# A minibinder against a cyclic nucleotide-binding domain-containing protein

The target is a cyclic nucleotide-binding domain-containing protein from Pseudazoarcus pumilus.

Target sequence: MLQPLIEFLCTHSPYSSVPPTQIAFLAKRLQSRYYARGQPVAADGGLCIVRRGRIALSASDATTLEAGATLLGPCQGIAATDTLCLELDADGFDALGRQAPDLARALADAGLPRSRPQQPD

Starting binder sequence: MDELLRYLRRVLRSGGPDAAADLRRFVARLKRDGKVSDAFAEAADTALEDGMSPRQYVRSVRFYLRRNQ

Backbone model:
């Protein structure tokens, strides 16, 4: 049953501004993954959404991601507590551009932790 | 912990429509008994609500328990 997941996404930026059919597309392709406190978490070319818990991005930078936050790849972090993530691999992320274009734009515009800014047009 | 793993395997082998509900009740019991953290139990409950398969759920429980040994 995907309804609670869709409701979760629709209440958090940037997903809250995206048509529900594109959120449903994402929800069907997300894979849940549990991380114990202290485990490495990596967005390897895709995305990782915190469903519950916290991810610390750097020991020297106290930046943490909490429920609803998205980590775009390539990026690494550590589960600061027992954490549940919703993950999309690189292939699934590439499919967003074709099959969920409003979602892909919303992710690009959101000011997420990023390694490469995208140029408009 | 061997008894826990045997129970989880039995639930997966049965594969009935109630497998997820059985796993939720099992994790709730572990929380009541102090064998898993509140955070783990809440994450597990959320994962099943989100549609995590019983097989993935069992994998997550086994991974957690190994880390806490």

Every complex described here is a computed model, and every binding outcome is a prediction drawn from such models.

## Helices 3 and 4 against the target's strands

The first mutant carries S37A, E42M and Y64F, and its predicted affinity decreases. In the starting binder, Ser37 hydrogen-bonds to target Asp82, Glu42 forms a salt bridge with target Arg52, and Tyr64 rests on target Tyr34. Each replacement removes a polar group, and the mutant has no reliable pose. The starting binder remains the parent, the design against which mutants are compared.

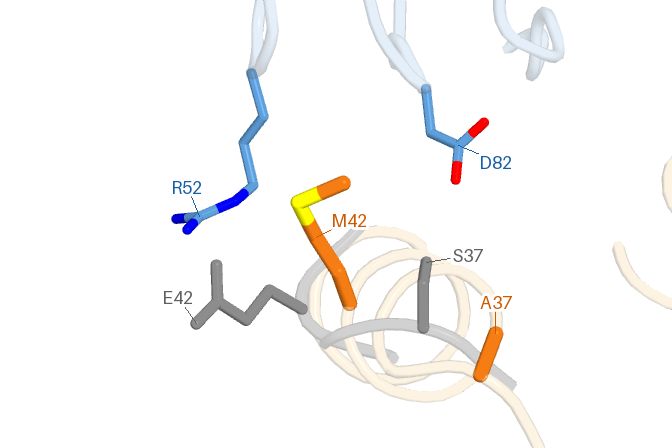
E42M and S37A are laid onto the parent's pose near target Arg52 and Asp82, with old side chains gray, new ones orange and target residues blue. In every panel, a dashed line is a polar contact in that particular model; a bond that most other predictions lack is treated as absent in the text.

With A43I, S53P and Y64W, predicted affinity increases greatly. Ala43 in helix 3 touches target Tyr34, whereas the larger isoleucine reaches target Arg52, Asp82, Thr83 and Leu84. In helix 4, Trp64 exchanges the tyrosine's packing for a hydrogen bond to target Asp82, which binder Ser37 releases. Loop position 53 makes no lasting contact as either residue. Broader packing and the new bond plausibly share the credit, and this mutant becomes the parent.

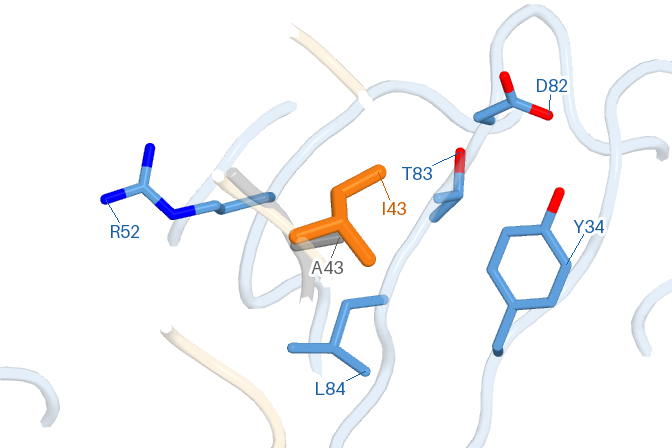
A43I is shown with target Tyr34, Arg52, Asp82, Thr83 and Leu84.

Combining T46Y, A47L and W64F decreases predicted affinity sharply, leaving no dependable model of the complex. The parent's Thr46 lies against target Arg51, Arg52 and Leu84 and hydrogen-bonds to Arg52, while its Ala47 also meets Leu84. Larger side chains may crowd this patch, and phenylalanine cannot donate Trp64's hydrogen bond to target Asp82.

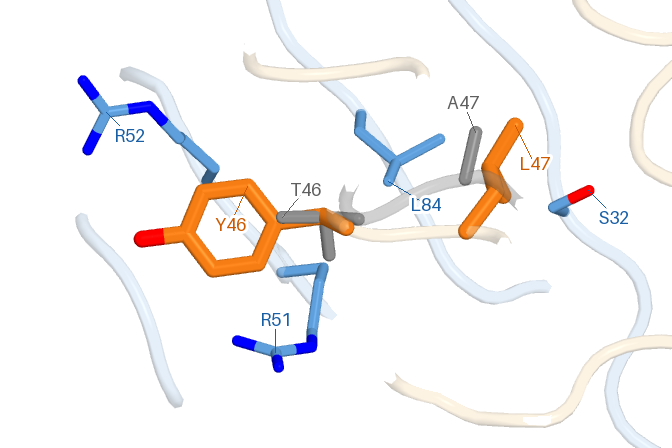
T46Y and A47L are shown with target Ser32, Arg51, Arg52 and Leu84.

E49D together with F63L increases predicted affinity. Phe63 in helix 4 contacts target Ala36 and Gln39, while leucine contacts Ala36 and Tyr34, perhaps fitting better beside the tyrosine ring. Position 49 is peripheral: glutamate grazes target Met1, Pro4 and Arg51, and aspartate only Met1. Both replacements pass into the new parent.

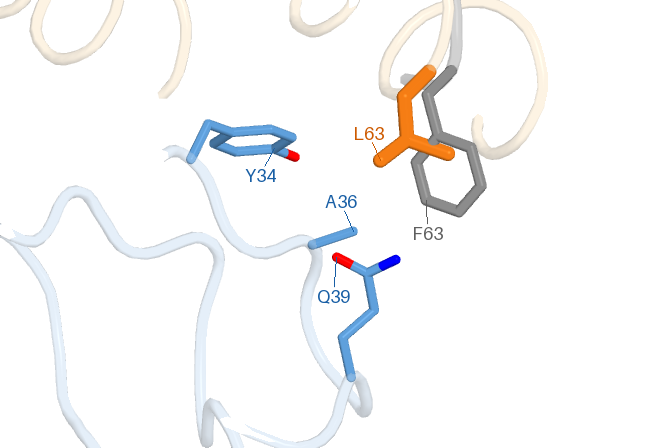
F63L is shown with target Tyr34, Ala36 and Gln39.

## Helix 3 beside target Arg51, Arg52 and Leu84

A39Q and T46A leave predicted affinity essentially unchanged. Binder position 39 has no persistent contact before or after. Ala46 keeps the threonine's packing on target Arg51 but gives up Arg52, including the hydrogen bond, and Leu84. Those contacts therefore seem dispensable here. The parent is retained.

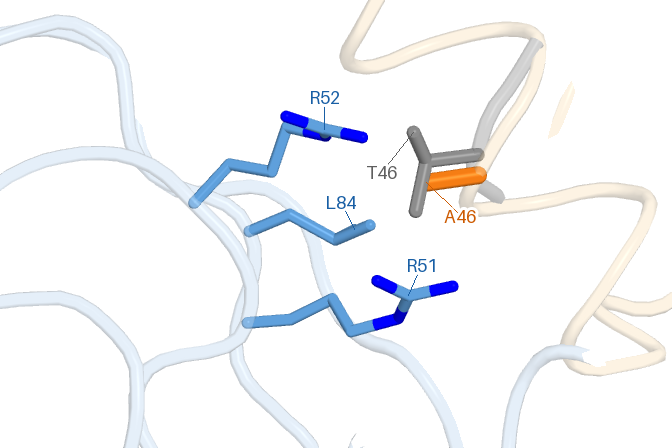
T46A is shown with target Arg51, Arg52 and Leu84.

Predicted affinity decreases steeply with I43Q, D49L, D50L and Q56L, and no convincing pose emerges. Glutamine puts a polar amide where Ile43 packs on target Arg52, Asp82 and Thr83. Leucines can reproduce neither Asp50's salt bridge with target Arg51 nor Gln56's hydrogen bond to the backbone of target Ser32. Any of these losses could matter more than Asp49's faint contact with target Met1.

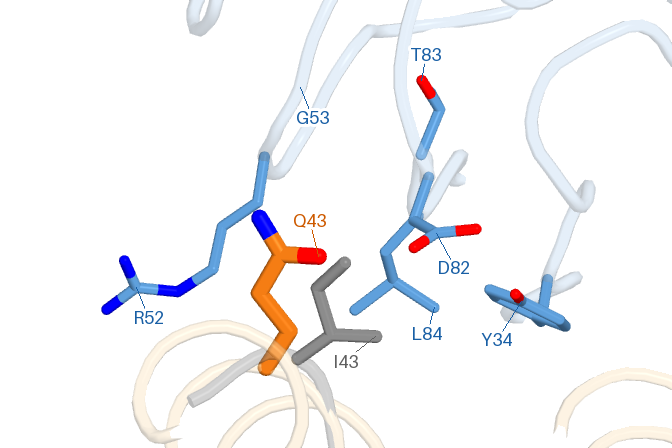
I43Q is laid onto the parent's pose among target Tyr34, Arg52, Asp82, Thr83 and Leu84.

The mutant with A47V, D49S and S60A shows a large decrease in predicted affinity. Val47 still meets target Leu84 and Ser49 brushes target Pro4, but Ala60 retains little of the serine's contact with target Tyr34. The binder shifts: its Ile43 moves from target Arg52 to Tyr34, its Thr46 loses the bond to Arg52, and its Asp50 leaves target Leu86. Valine's extra bulk may be displacing helix 3.

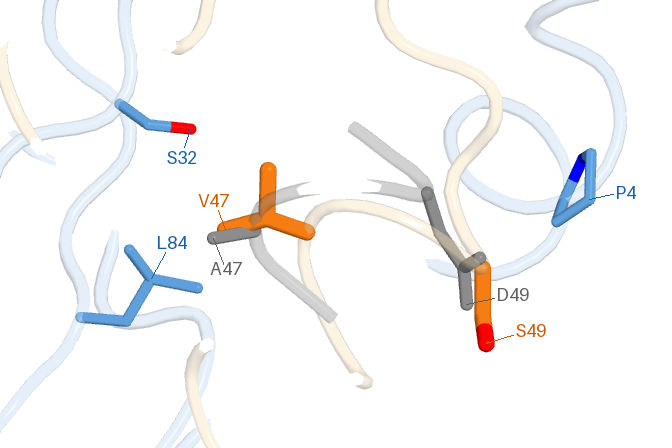
A47V and D49S are shown with target Pro4, Ser32 and Leu84.

When F40M accompanies T46A, predicted affinity decreases. Ala46 again touches only target Arg51. Met40 keeps the phenylalanine's contact with target Tyr34 and adds Asp82, and binder Trp64 now also meets Tyr34. Since T46A is tolerated alongside A39Q, suspicion falls on F40M: a flexible chain may be a poorer partner for tyrosine than a flat ring.

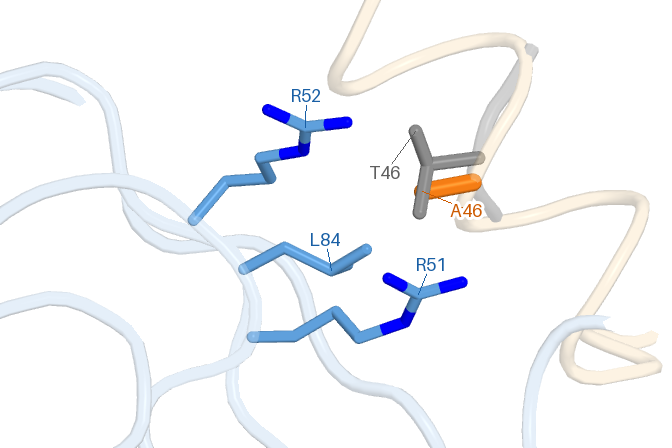
T46A is shown beside target Arg51, Arg52 and Leu84.

For L4I, A39Q, E42D and T46A together, predicted affinity increases. Asp42 preserves the glutamate's packing and salt bridge with target Arg52 on a shorter side chain. Ala46 contacts target Arg51 and Arg52, Gln39 skims target Thr81 and Asp82, and binder Asp50 loses target Leu5. Position 4 in helix 1 stays away from the target. Because A39Q and T46A are neutral as a pair, the gain probably needs E42D, L4I or both, perhaps because a shorter bridge draws helix 3 closer. This mutant is the new parent.

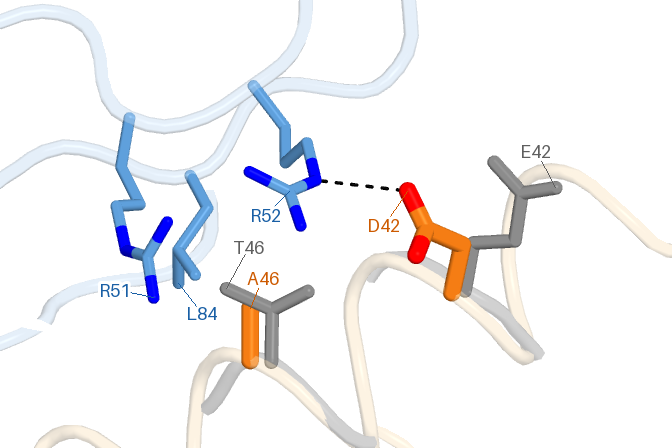
T46A and E42D are shown with target Arg51, Arg52 and Leu84.

## Around target Tyr34 and Ala36

A47V paired with L63V brings a large decrease in predicted affinity. Val63 keeps the leucine's contact with target Tyr34 but no longer reaches Ala36. Val47 stays on target Leu84, yet binder Asp42 and Ile43 both lose target Arg52, salt bridge included. New contacts with target Leu5, Gln31 and Asp82 do not compensate. Ile43 parts from Arg52 in both Val47 mutants, suggesting that position 47 has little spare room.

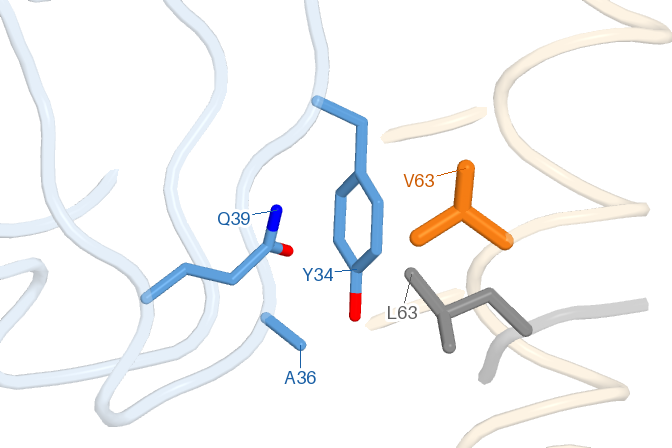
L63V is shown with target Tyr34, Ala36 and Gln39.

F40L, D42L, A46S and M52L decrease predicted affinity markedly, and the binder changes position. Leu40 loses the phenylalanine's hold on target Tyr34. Leu42 spreads over target Tyr34, Arg52, Asp82 and Leu84 but cannot form a salt bridge, and binder Asp49 pairs with Arg52 instead. Ser46 moves from the target's arginines to Leu84, while Leu52 makes only glancing contacts in place of the methionine's packing on target Ser32 and Arg33. Binder Ile43 and Ala47 also lose partners, so the new contacts appear to be a poor exchange.

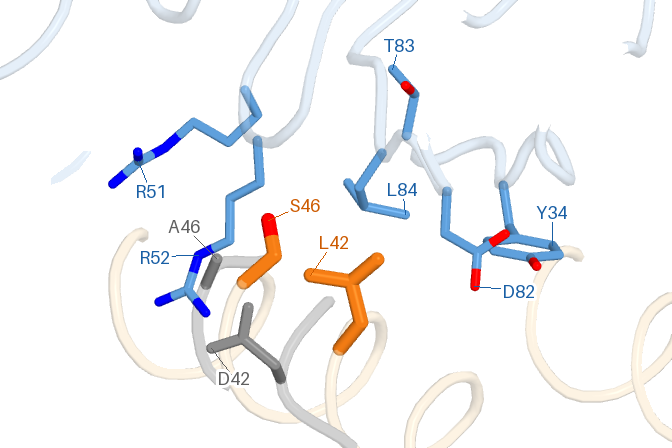
D42L and A46S are shown near target Tyr34, Arg51, Arg52, Asp82 and Leu84, with the parent laid onto the new pose.

With Q39R, F40V, A46V and R67A, predicted affinity decreases substantially. Arg39 hydrogen-bonds to target Thr81 and packs on Asp82, but brings its positive charge close to target Arg54. Val40 trades target Tyr34 for Asp82. Ala67 forfeits the arginine's packing on target Ala36 and its hydrogen bond to the backbone of target Arg37. Val46 adds target Leu84, but the repulsion and lost contacts probably outweigh it.

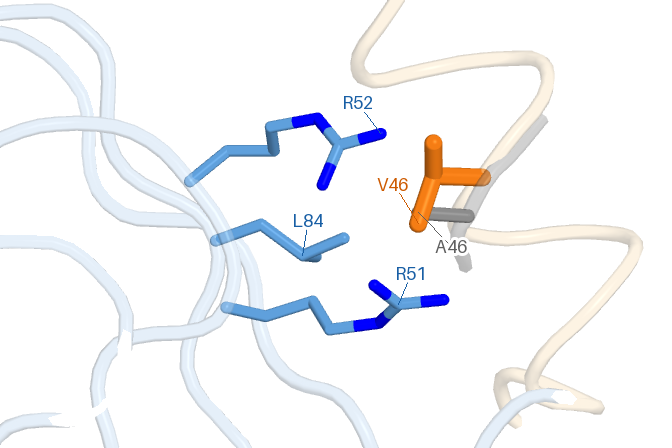
A46V is shown with target Arg51, Arg52 and Leu84.

## Along the target from Ser32 to Arg37

A large decrease in predicted affinity follows M52R, Q56E and R67D, for which no pose is well defined. Arginine introduces a positive charge where binder Met52 rests on target Ser32 and Arg33. Glu56 and Asp67 replace side chains that hydrogen-bond to the backbones of target Ser32 and Arg37. Carboxylates normally cannot donate such bonds, which may account for part of the loss.

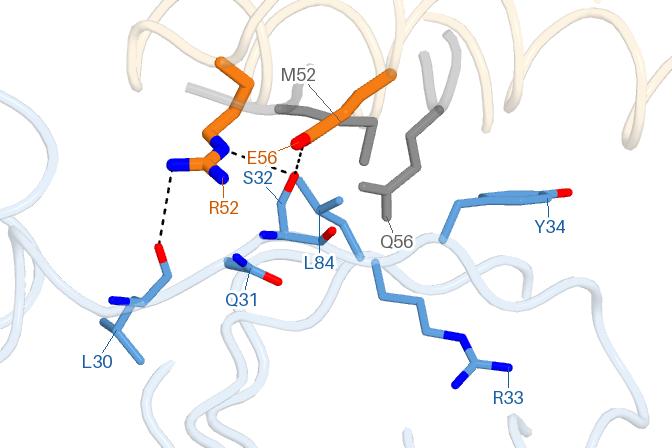
M52R and Q56E are shown with target residues Leu30 through Tyr34 and Leu84.

The combination M52L, Q56G and L63Y decreases predicted affinity severely and leaves the binder's placement uncertain. Glycine removes the side chain that bonds to target Ser32. Branched leucine may follow target Ser32 and Arg33 less well than methionine does, and tyrosine may be too large for Leu63's place against target Tyr34 and Ala36.

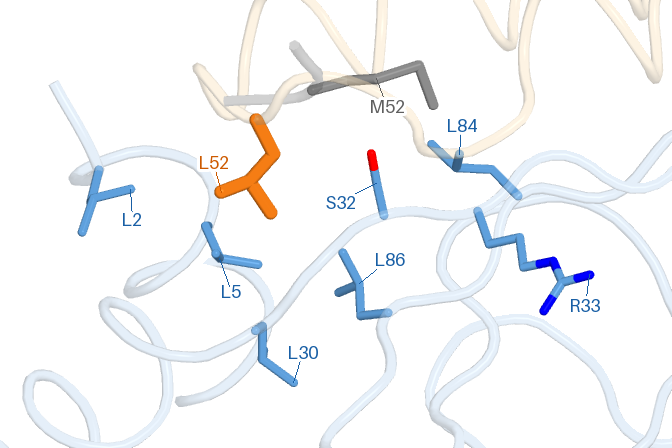
M52L is shown with target Leu2, Leu5, Ser32, Arg33, Leu84 and Leu86.

A47L, D49W, Q56V and R67S produce a steep decrease in predicted affinity. Leu47 and Trp49 keep their predecessors' partners, target Leu84 and Pro4, so their bulk reaches nothing new. Val56 touches target Ser32 without hydrogen-bonding, and Ser67 only grazes target Ala36 and misses the backbone of Arg37. Packing on target Arg33, Arg51 and Leu86 also diminishes, despite added contact with Leu5 and Asp82. The two lost backbone bonds are a likely cost.

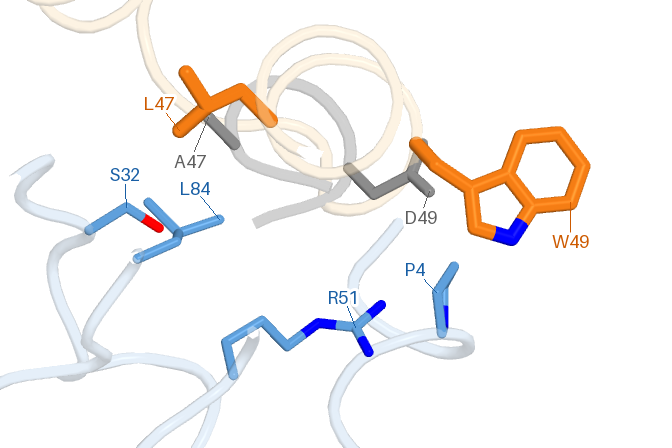
A47L and D49W are shown with target Pro4, Ser32, Arg51 and Leu84.

Under F40V and L63R, predicted affinity decreases strongly. Val40 again leaves target Tyr34 for Asp82. Arg63 stays on Tyr34 and hydrogen-bonds to target Gln39, but gives up Ala36. Binder Trp64 redirects its hydrogen bond from target Asp82 to Tyr34, and binder Gln56 loses its bond to target Ser32. The new polar contacts seem not to repay the disruption.

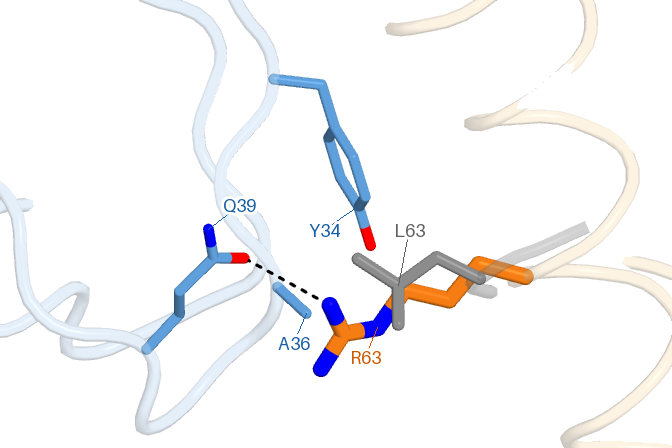
L63R is shown with target Tyr34, Ala36 and Gln39.

## Binder position 50 and target Arg51

F40W, D50L and R67K decrease predicted affinity greatly, with no credible pose remaining. The parent's Asp50 packs on target Arg51 and Leu86 and forms a salt bridge with the arginine, a pairing impossible for leucine. Tryptophan may overfill Phe40's site on target Tyr34, and lysine may not reproduce Arg67's bond to the backbone of target Arg37.

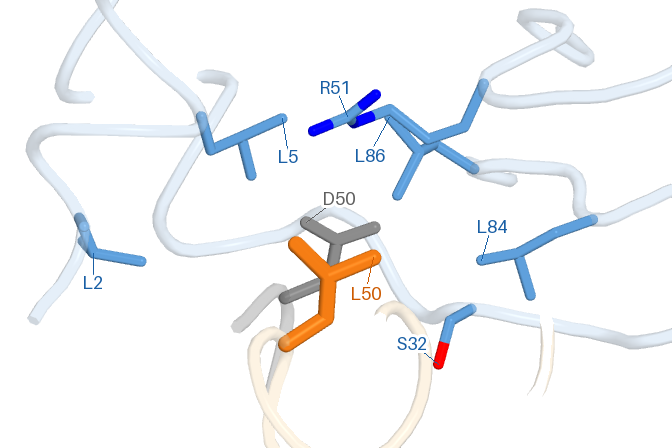
D50L is shown with target Leu2, Leu5, Ser32, Arg51, Leu84 and Leu86.

Predicted affinity decreases sharply for Q39M, D49V and D50K, and the model finds no clear binding position. Binder Gln39 and Asp49 have modest roles, near target Thr81 and Asp82 and on target Pro4, respectively. Lys50 is the likelier cause, since it reverses the charge that complements target Arg51.

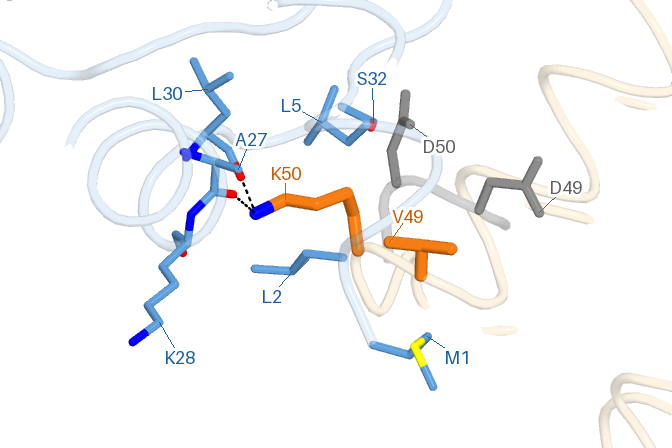
D50K and D49V are shown with target Met1, Leu2, Leu5, Ala27, Lys28, Leu30 and Ser32.

Q39S, F40L and D50F result in a large decrease in predicted affinity, again without a trustworthy pose. Serine shortens a marginal side chain, leucine removes the ring that meets target Tyr34, and phenylalanine removes the charge paired with target Arg51. Nearby target leucines apparently do not make position 50 a good site for a hydrophobic residue, although the accompanying replacements prevent a clean test.

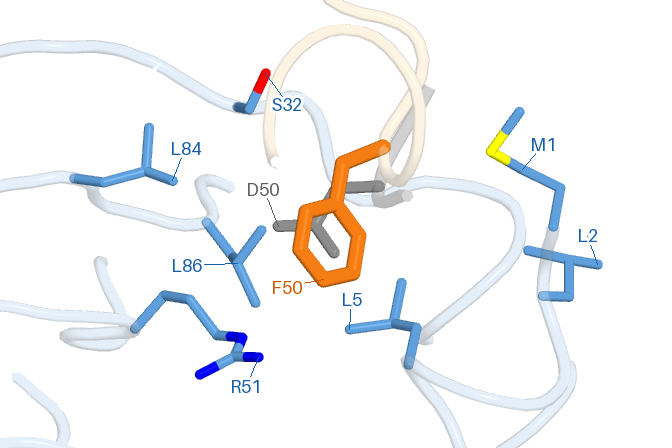
D50F is shown with target Leu2, Leu5, Ser32, Arg51, Leu84 and Leu86.

## The interface as a whole

The best design carries L4I, A39Q, E42D, A43I, T46A, E49D, S53P, F63L and Y64W. Its interface is modelled with confidence, and its predicted affinity is far higher than that of the starting binder.

Final binder sequence: MDEILRYLRRVLRSGGPDAAADLRRFVARLKRDGKVSDQFADIADAALDDGMPPRQYVRSVRLWLRRNQ

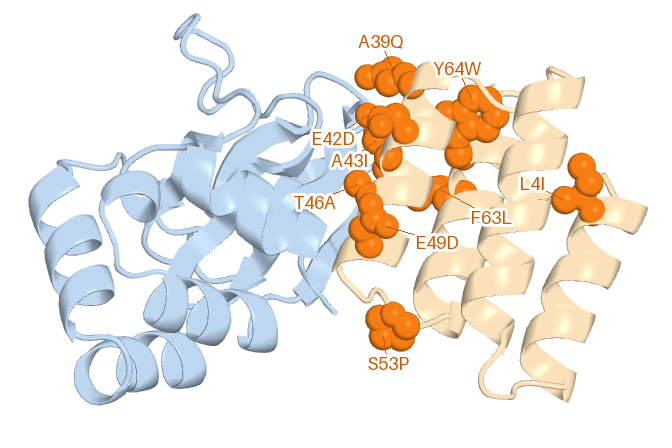
The final complex is shown with the target pale blue, the binder pale orange and the side chains that differ from the start as orange spheres.

The predictions favor a helix 3 with acidic residues at positions 42 and 50, paired with target Arg52 and Arg51. Between them, they favor isoleucine at 43 to cover target Arg52, Asp82, Thr83 and Leu84, alanine or threonine at 46, and alanine at 47. Target Tyr34 is best served by binder Phe40, Ser60 and Leu63, with the leucine also reaching target Ala36. Binder Met52 covers target Ser32 and Arg33. Three hydrogen-bond donors in helix 4 complete the pattern: Gln56 to the backbone of target Ser32, Trp64 to target Asp82, and Arg67 to the backbone of target Arg37.

The models disfavor removing either acid, giving up those donors, enlarging position 47, replacing Phe40 or Met52, and placing positive charge near the target's arginines. Because every mutant combines replacements, these preferences are inferences, best supported where they recur, as at binder positions 40, 47, 50, 56 and 67.